Sequence edits to a minibinder for bacterial ribosomal protein bS20

Target, small ribosomal subunit protein bS20: MPLHGSAAKRHRQSEKRRLRNKMVKTRVRSSTRRFLEFVDEKAGEEAQNQYREVSSLLDRAVSKGVLHKNTAARKKRRLHKMLVSLR

Starting binder: DDDDDDDDDEEDDAKVWSALMRFYDRVQEVLDAGPSADERRAAIAALTADFRRDVAGVPVTGDRGRLAIFIADYIADAAADDDDDDDDDD

The two are predicted to dock like this:
């Protein structure tokens, strides 16, 4: 038994947290993909609605500790820049 | 008339946008596989090069095509910026 409970538990919990973070990031990316599809269609109202959804997911990711708030803010600014480019 | 901008622009923009979506999907596959930082960076660079080759022969004459190129830069930067920091986020 080379690893006892606390070390093995910490490893499993680190791996579980890593998978959760990947899922959160994947959801943000999937929502961003939908936003990009609305940008492609020049559907400005839908794109703006999806931007708000992506922004909410980014904020939740920050709350969960998946993203730093500065990273989320930068991503929001870049997405907003895309939205403004539609006009 | 060689200046059929409406039809050609839509086809050219659609090709660029299709390449963008394929690039985005491939980036997602790389990130989902969970590679090391070195493997991620190399794969993203290769995918970015593939995207640039896919659109190199396509005229970018419309706002949609220019936006797609701008978005491709965002995708590459965001993937690099999504560095794995699982242990730092308590």
């Amino acid at each position: 038994m080379p690893l006892h409970g606390s070390a093995a538990k910490r490893h499993r919990q680190s791996e579980k947290r890593r998978l959760r973070n990947k899922m959160v990031k994947t959801r943000v990316r999937s929502s961003t993909r939908r936003f990009l599809e609305f940008v492609d269609e020049k559907a400005g109202e839908e794109a703006q609605n999806q931007y708000r959804e992506v922004s909410s997911l980014l904020d939740r990711a920050v709350s969960k500790g998946v993203l730093h708030k500065n990273t989320a803010a930068r991503k929001k600014r870049r997405l907003h820049k895309m939205l403004v480019s539609l006009r | 008339d060689d200046d059929d901008d409406d039809d050609d622009d839509e086809e050219d923009d659609a090709k660029v946008w299709s390449a963008l979506m394929r690039f985005y999907d491939r980036v997602q596959e790389v990130l989902d596989a969970g590679p090391s930082a070195d493997e991620r960076r190399a794969a993203i660079a290769a995918l970015t090069a593939d995207f640039r080759r896919d659109v190199a022969g396509v005229p970018v004459t419309g706002d949609r095509g220019r936006l797609a190129i701008f978005i491709a830069d965002y995708i590459a930067d965001a993937a690099a910026d999504d560095d794995d920091d699982d242990d730092d986020d308590d």

All structures here are computed, and the effect of each edit is inferred from the modelled interface rather than measured.

1. Q: Quick check on L67R with A78D, in binder helix 3: predicted gain, loss, or wash? A: Gain. The starting design has no reliable pose, but now R67 rests against target V39 and L86, while D78 forms salt bridges with target K75 and R78. An acid plausibly suits that basic patch, though either edit could be responsible. This becomes the parent sequence, the best so far, on which the next edits are made.

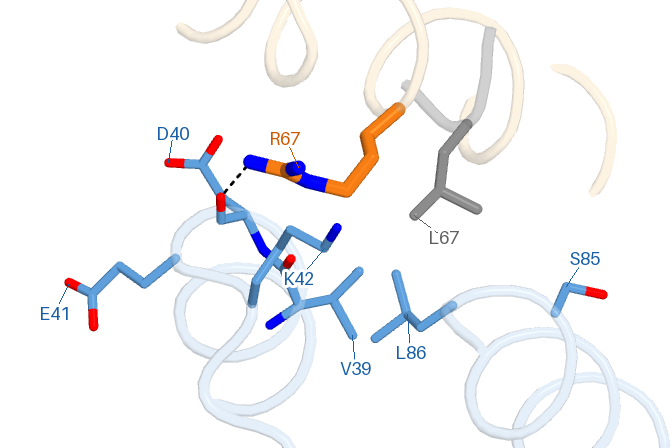
L67R near target V39 and L86, with the old side chain gray, the new one orange and target residues blue. The close-ups each come from a single predicted structure, whose polar contacts are dashed; the description keeps to bonds found in a majority of the models.

2. Q: Where do D77H, D78L, D85P and D88V put predicted binding relative to the parent sequence? A: Behind it, and the pose becomes uncertain. Binder D77 paired with target R78, and D78 with target K75 and R78, while D85 and D88 had no lasting contact. Lost charge pairing is a likely cause, and proline may also disturb helix 3. The edits are dropped.

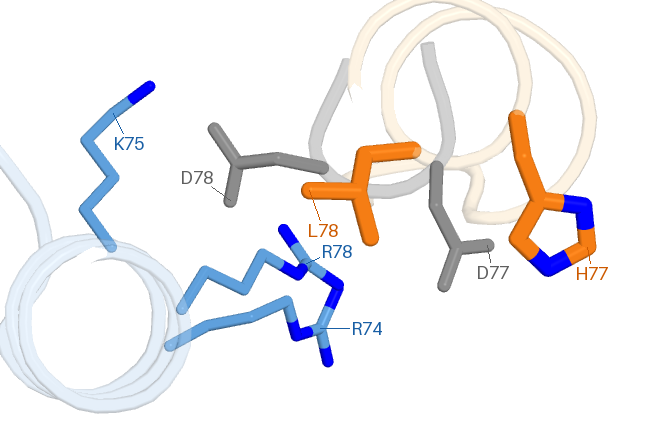
D78L and D77H beside target R74, K75 and R78.

3. Q: Is predicted binding better after I71V, or not? A: Not better; about the same. The smaller valine in helix 3 still touches target L36 and M82, so this hydrophobic contact seems to tolerate one less carbon. Binder D85 gains a salt bridge to target R74 without evident benefit. The parent sequence stays.

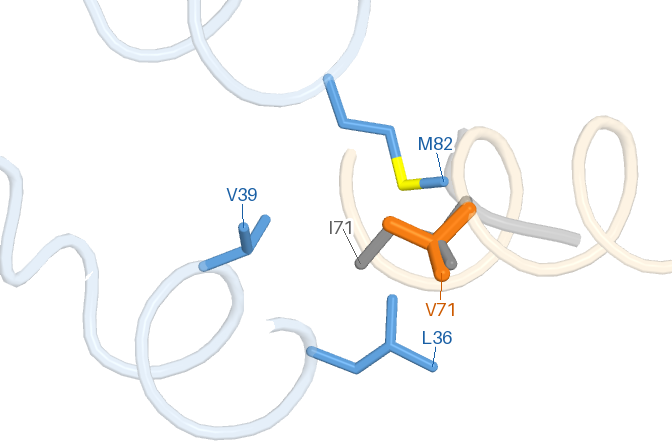
I71V with target L36, V39 and M82.

4. Q: Do Q28N and I71L improve, impair, or maintain modelled binding? A: They likely maintain it. In helix 1, the shorter N28 still lies against target R29, and leucine takes over isoleucine's contacts with target L36 and M82. Both edits preserve the side chain's chemistry, and neither is kept.

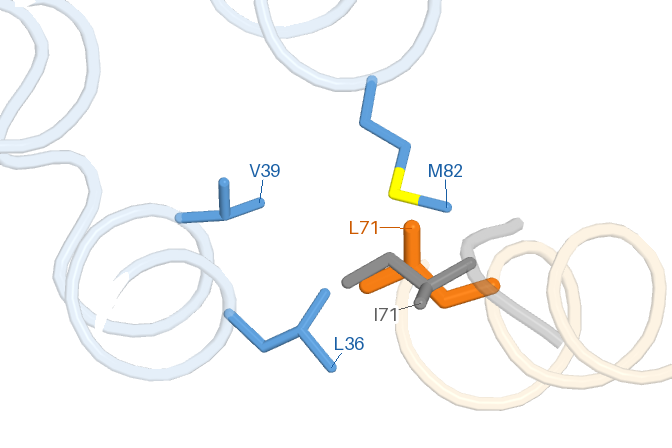
I71L with target L36, V39 and M82.

5. Q: Do Y24L, D63L, I71L and Y74A strengthen or weaken the predicted complex? A: They weaken it greatly, leaving no dependable pose. Binder Y24 in helix 1 covered target T32, R33 and L36, and Y74 in helix 3 met target K81 and M82. Since I71L was tolerated in step 4 and D63 had no regular contact, the two lost rings are the main suspects. The edits are discarded.

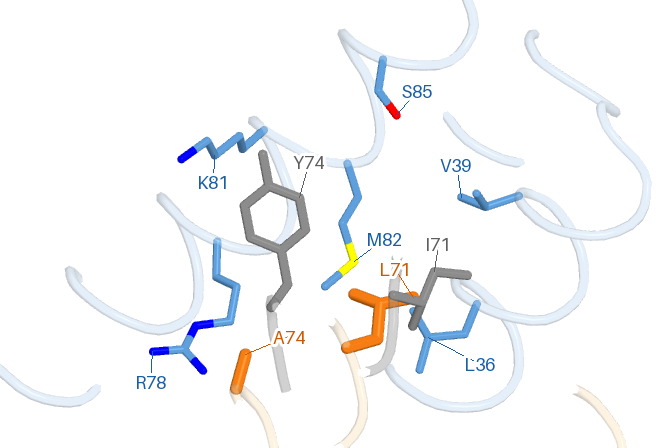
Y74A and I71L near target L36, K81 and M82.

6. Q: Is D25S alone a predicted gain, loss, or wash? A: Loss. Binder D25 in helix 1 formed a salt bridge with target R33. Neutral serine cannot replace that pairing, and the binder no longer docks convincingly, which suggests that the bridge helps position the helix. D25 stays.

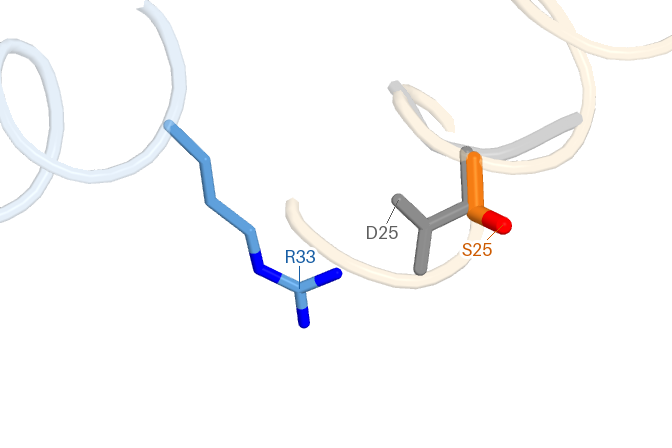
D25S laid onto the earlier pose, beside target R33.

7. Q: Where does the W17Q, I71W, D77Y, D81Y variant stand in predicted binding? A: Behind the parent sequence, without a settled pose. Binder W17 lay across target L36, E37 and D40, I71 met target L36 and M82, and D77 and D81 both paired with target R78. Losing a ring, crowding a hydrophobic site or removing acids could each do harm. None of the edits is kept.

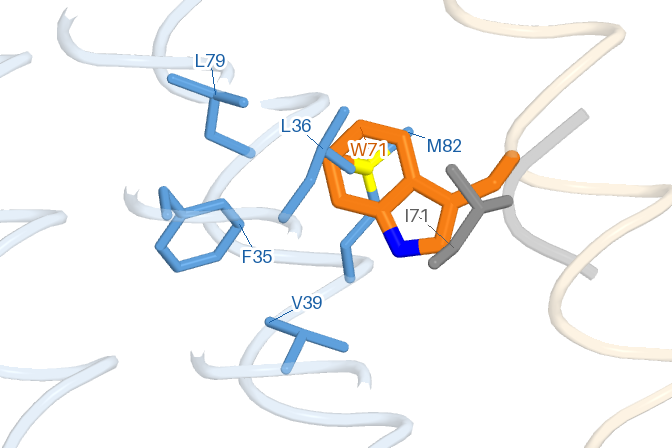
I71W among target F35, L36, V39, L79 and M82.

8. Q: Does predicted binding get better with W17F? A: Better, yes. The smaller ring in helix 1 keeps target E37 and D40 but leaves target L36. Binder I71 now reaches target D40, while R67 loses target L86. Phenylalanine may let the helices settle more comfortably, though the contacts offer no clear explanation. W17F joins the parent sequence.

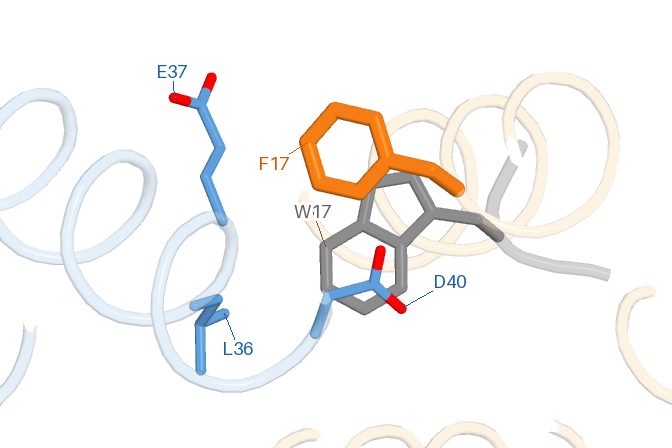
W17F against target L36, E37 and D40.

9. Q: Should F17Y, M21I and D82T improve, impair, or maintain modelled binding? A: They likely impair it, and severely. Y17 keeps target E37 and D40, and I21, also in helix 1, keeps target R33. However, T82 only grazes target K75, where D82 made a salt bridge, and binder D78 loses its bridge to target R78. Weaker pairing with the basic patch may contribute. The edits are dropped.

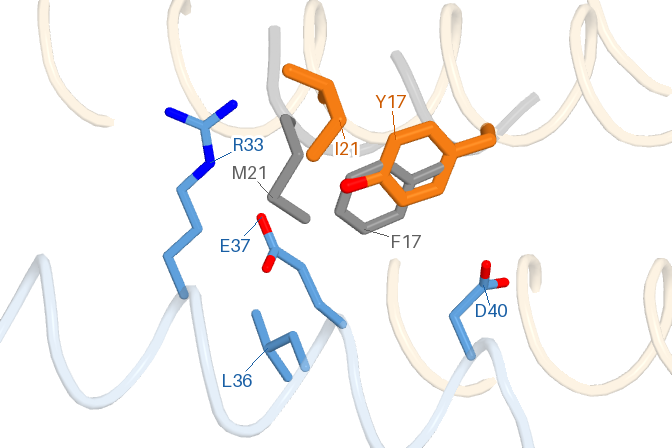
F17Y and M21I facing target R33, L36, E37 and D40.

10. Q: Do F17Y, E29D, F70W and D77K strengthen or weaken the predicted complex? A: They strengthen it. Y17 hydrogen-bonds to target E37 while leaving target D40, and W70 in helix 3 keeps target S85 but gives up target M82. Binder position 29 stays out of contact, 77 still only brushes target R78, and D78 loses its bridge to that arginine. The hydrogen bond might help, but no edit is isolated. All four enter the parent sequence.

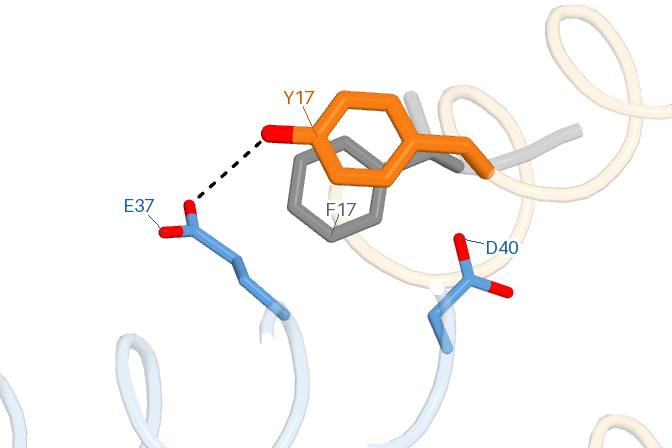
F17Y beside target E37 and D40.

11. Q: A check on Y74V, K77A, D81L and D83T, all in helix 3: predicted gain, loss, or wash? A: Loss. Binder Y74 spanned target T32, L36, R78, L79 and M82, whereas valine reaches only R78 and M82. L81 gives up the salt bridge from D81 to target R78, although binder D78 regains its own. A77 and T83 make only glancing contact. The missing acid may matter, but the blame cannot be assigned. The parent sequence stays.

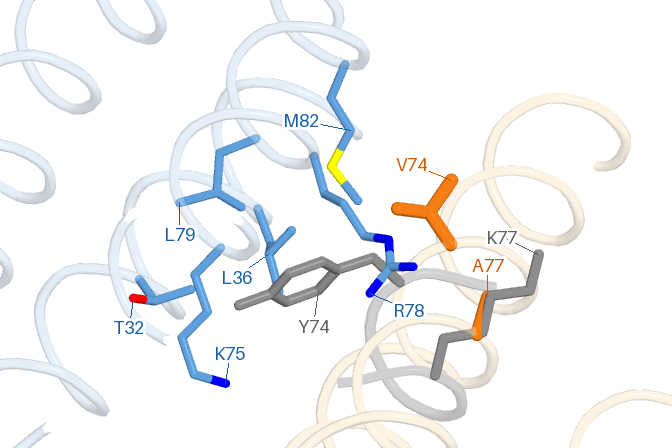
Y74V and K77A near target L36, R78 and M82.

12. Q: Where do D7R and Y17F leave predicted binding relative to the parent sequence? A: About level. Binder position 7, early in helix 1, has no consistent contact either way. F17 trades the hydrogen bond to target E37 for ring contact with both E37 and D40, so that bond appears dispensable. Neither edit is kept.

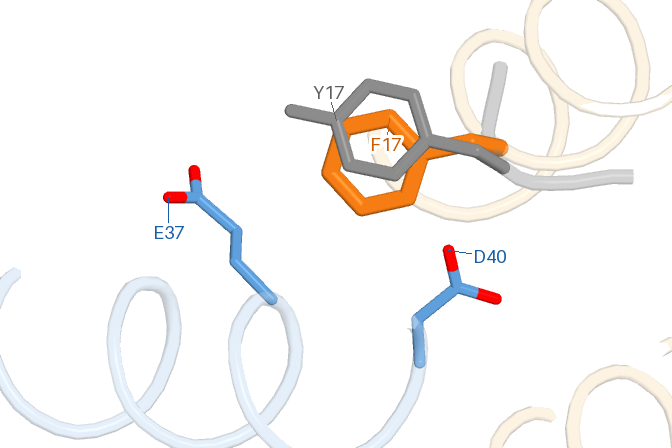
Y17F beside target E37 and D40.

13. Q: Is modelled binding better after D25E, L31H, D63K and I71T? A: No, it is far worse, and the pose is unreliable. Binder D25 paired with target R33, L31 skimmed target R29, D63 paired with target K42, and I71 sat against target L36, V39 and D40. K63 could repel the target lysine, threonine brings polarity to a largely hydrophobic site, and glutamate keeps the charge but changes its reach. All four are discarded.

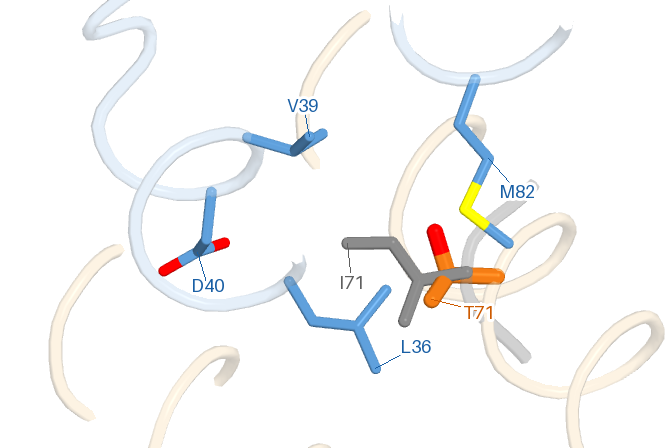
I71T with target L36, V39, D40 and M82.

14. Q: Are L20H, R64Y and Y74V expected to improve, impair, or maintain binding? A: They likely impair it, by a wide margin. H20 in helix 1 hydrogen-bonds to target D40, which leucine hardly reached, but Y64 in helix 3 replaces a salt bridge to D40 with simple packing. V74 again meets only target R78 and M82. Binder Y17, D63 and R67 also lose polar contacts, so disruption around target D40 is a plausible cause. The edits are dropped.

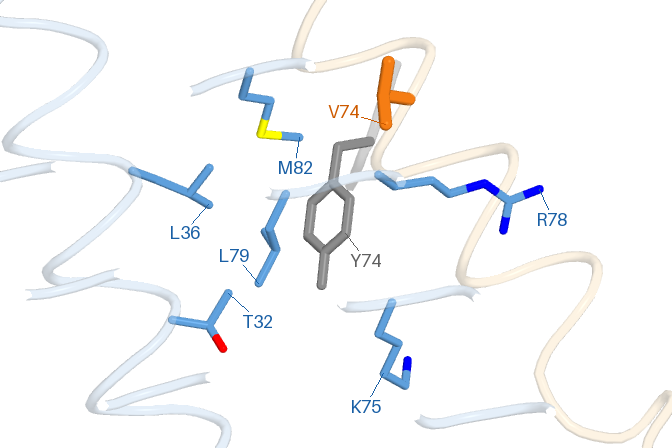
Y74V near target T32, L36, R78 and M82.

15. Q: Does Y24Q strengthen or weaken the predicted complex? A: It weakens it sharply. Binder Y24 lay against target R33 and L36 and hydrogen-bonded to the backbone of target R29. Glutamine touches and hydrogen-bonds to R33 but loses the others, and binder Y17 and M21 lose contacts too. The broad ring probably seats helix 1 in a way that a flexible amide cannot. Y24 stays.

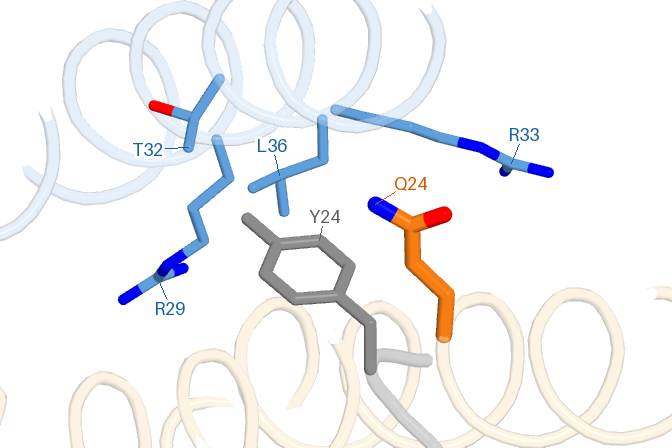
Y24Q facing target R29, T32, R33 and L36.

16. Q: And Y17F, Y74V and D83I: predicted gain, loss, or wash? A: A large gain. F17 gives up its hydrogen bond but covers target L36, E37 and D40. V74 keeps only target R78 and M82, and I83 has no stable contact. Binder W70 gains target K81 and I71 gains target M82. Near target K42, binder D63 loses its salt bridge, but R67 escapes a like-charge approach. Valine may let helix 3 sit closer, yet it also appeared in steps 11 and 14, so the benefit seems to belong to this combination. All three join the parent sequence.

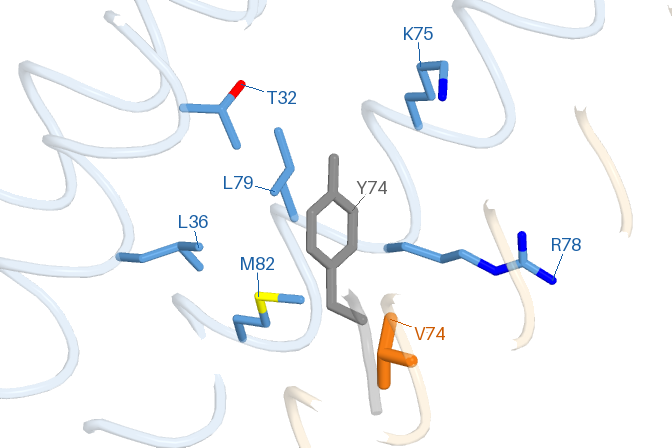
Y74V with target L36, R78, L79 and M82.

17. Q: Where does the F17Y, D32K, D78S, D82S variant stand in predicted binding? A: Far behind the parent sequence, and the pose shifts. Binder D78 and D82 bridged to target R74 and K75, with D78 also reaching target R78, whereas the serines only hydrogen-bond to K75. Y17 scarcely reaches target E37 and D40, and K32 loses a faint contact with target K25 and R29. Removing acids from the basic patch is the likeliest cause. The edits are discarded.

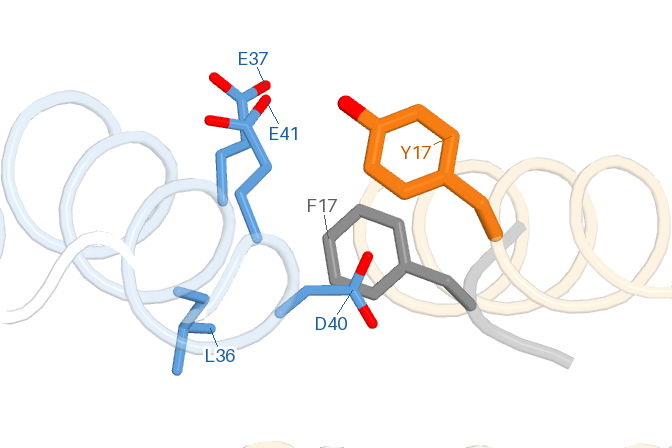
F17Y near target L36, E37, D40 and E41.

18. Q: Is predicted binding better after D3P and Y24F, or not? A: Not better; essentially unchanged. Binder position 3 lies in a loop with no regular target contact. F24 loses the hydrogen bond to the backbone of target R29, but lies against target R29, T32, R33 and L36. Together with step 15, this suggests that the ring matters more than its hydroxyl. The parent sequence stays.

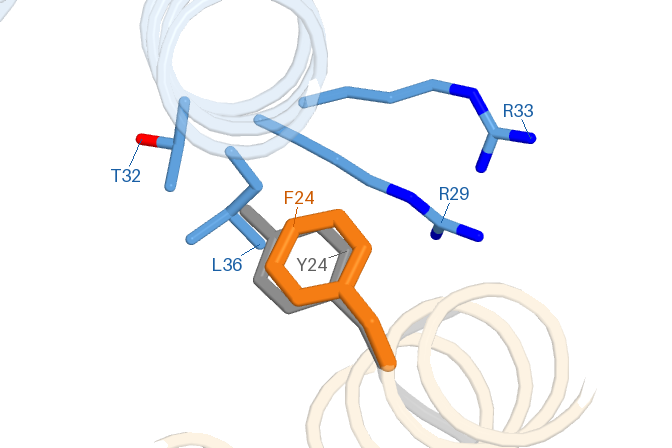
Y24F against target R29, T32, R33 and L36.

19. Q: Do D82W and D85E improve, impair, or maintain modelled binding? A: They likely impair it. In helix 3, W82 trades salt bridges with target R74 and K75 for contact with target K25 and L67. E85 keeps a hydrogen bond to target T71 and gains target L67 and H68, but both it and binder D78 lose their bridges to target R74. The new packing apparently fails to repay the lost charge pairs. Neither edit is kept.

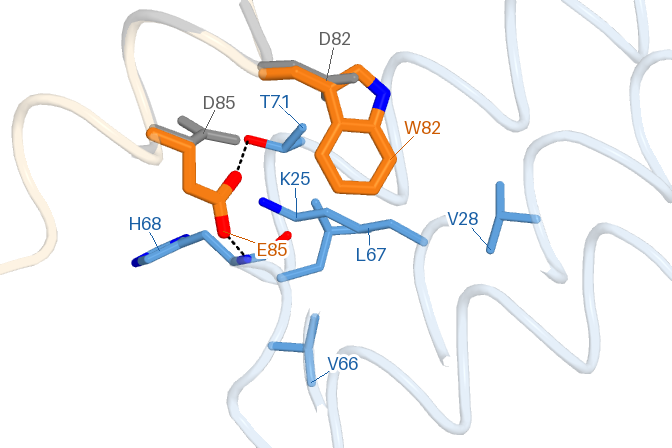
D82W and D85E near target K25, L67, H68 and T71, with the old binder laid onto the new pose.

The best design overall comes from step 16. It has a confidently modelled interface and is predicted to bind far better than the start, carrying W17F, E29D, L67R, F70W, Y74V, D77K, A78D and D83I.

Final binder: DDDDDDDDDEEDDAKVFSALMRFYDRVQDVLDAGPSADERRAAIAALTADFRRDVAGVPVTGDRGRRAIWIADVIAKDAADDIDDDDDDD

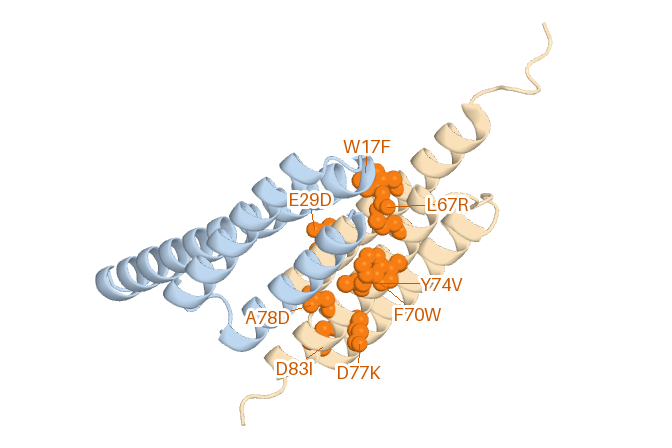
The final complex, with the target pale blue, the binder pale orange and side chains that differ from the start as orange spheres.

In binder helix 1, the predictions favor phenylalanine at 17 over target L36, E37 and D40, with tyrosine workable in some backgrounds, and an aromatic ring at 24 against target R29, T32 and L36. M21 lies between those rings, against target R33 and L36. Aspartate is favored at 25, where it pairs with target R29 and R33.

In binder helix 3, they favor R64 opposite target D40 and R67 by target V39 and L86. W70, a medium aliphatic residue at 71 and, in the final combination, V74 surround target M82. Aspartates at 78, 81, 82 and 85 then meet the target's basic R74, K75 and R78.

The predictions argue against glutamine at binder position 24 and serine at 25. With less certainty, because the edits came in groups, they also argue against very bulky or polar residues at 71, removing R64, and neutralizing the aspartates that face the basic patch.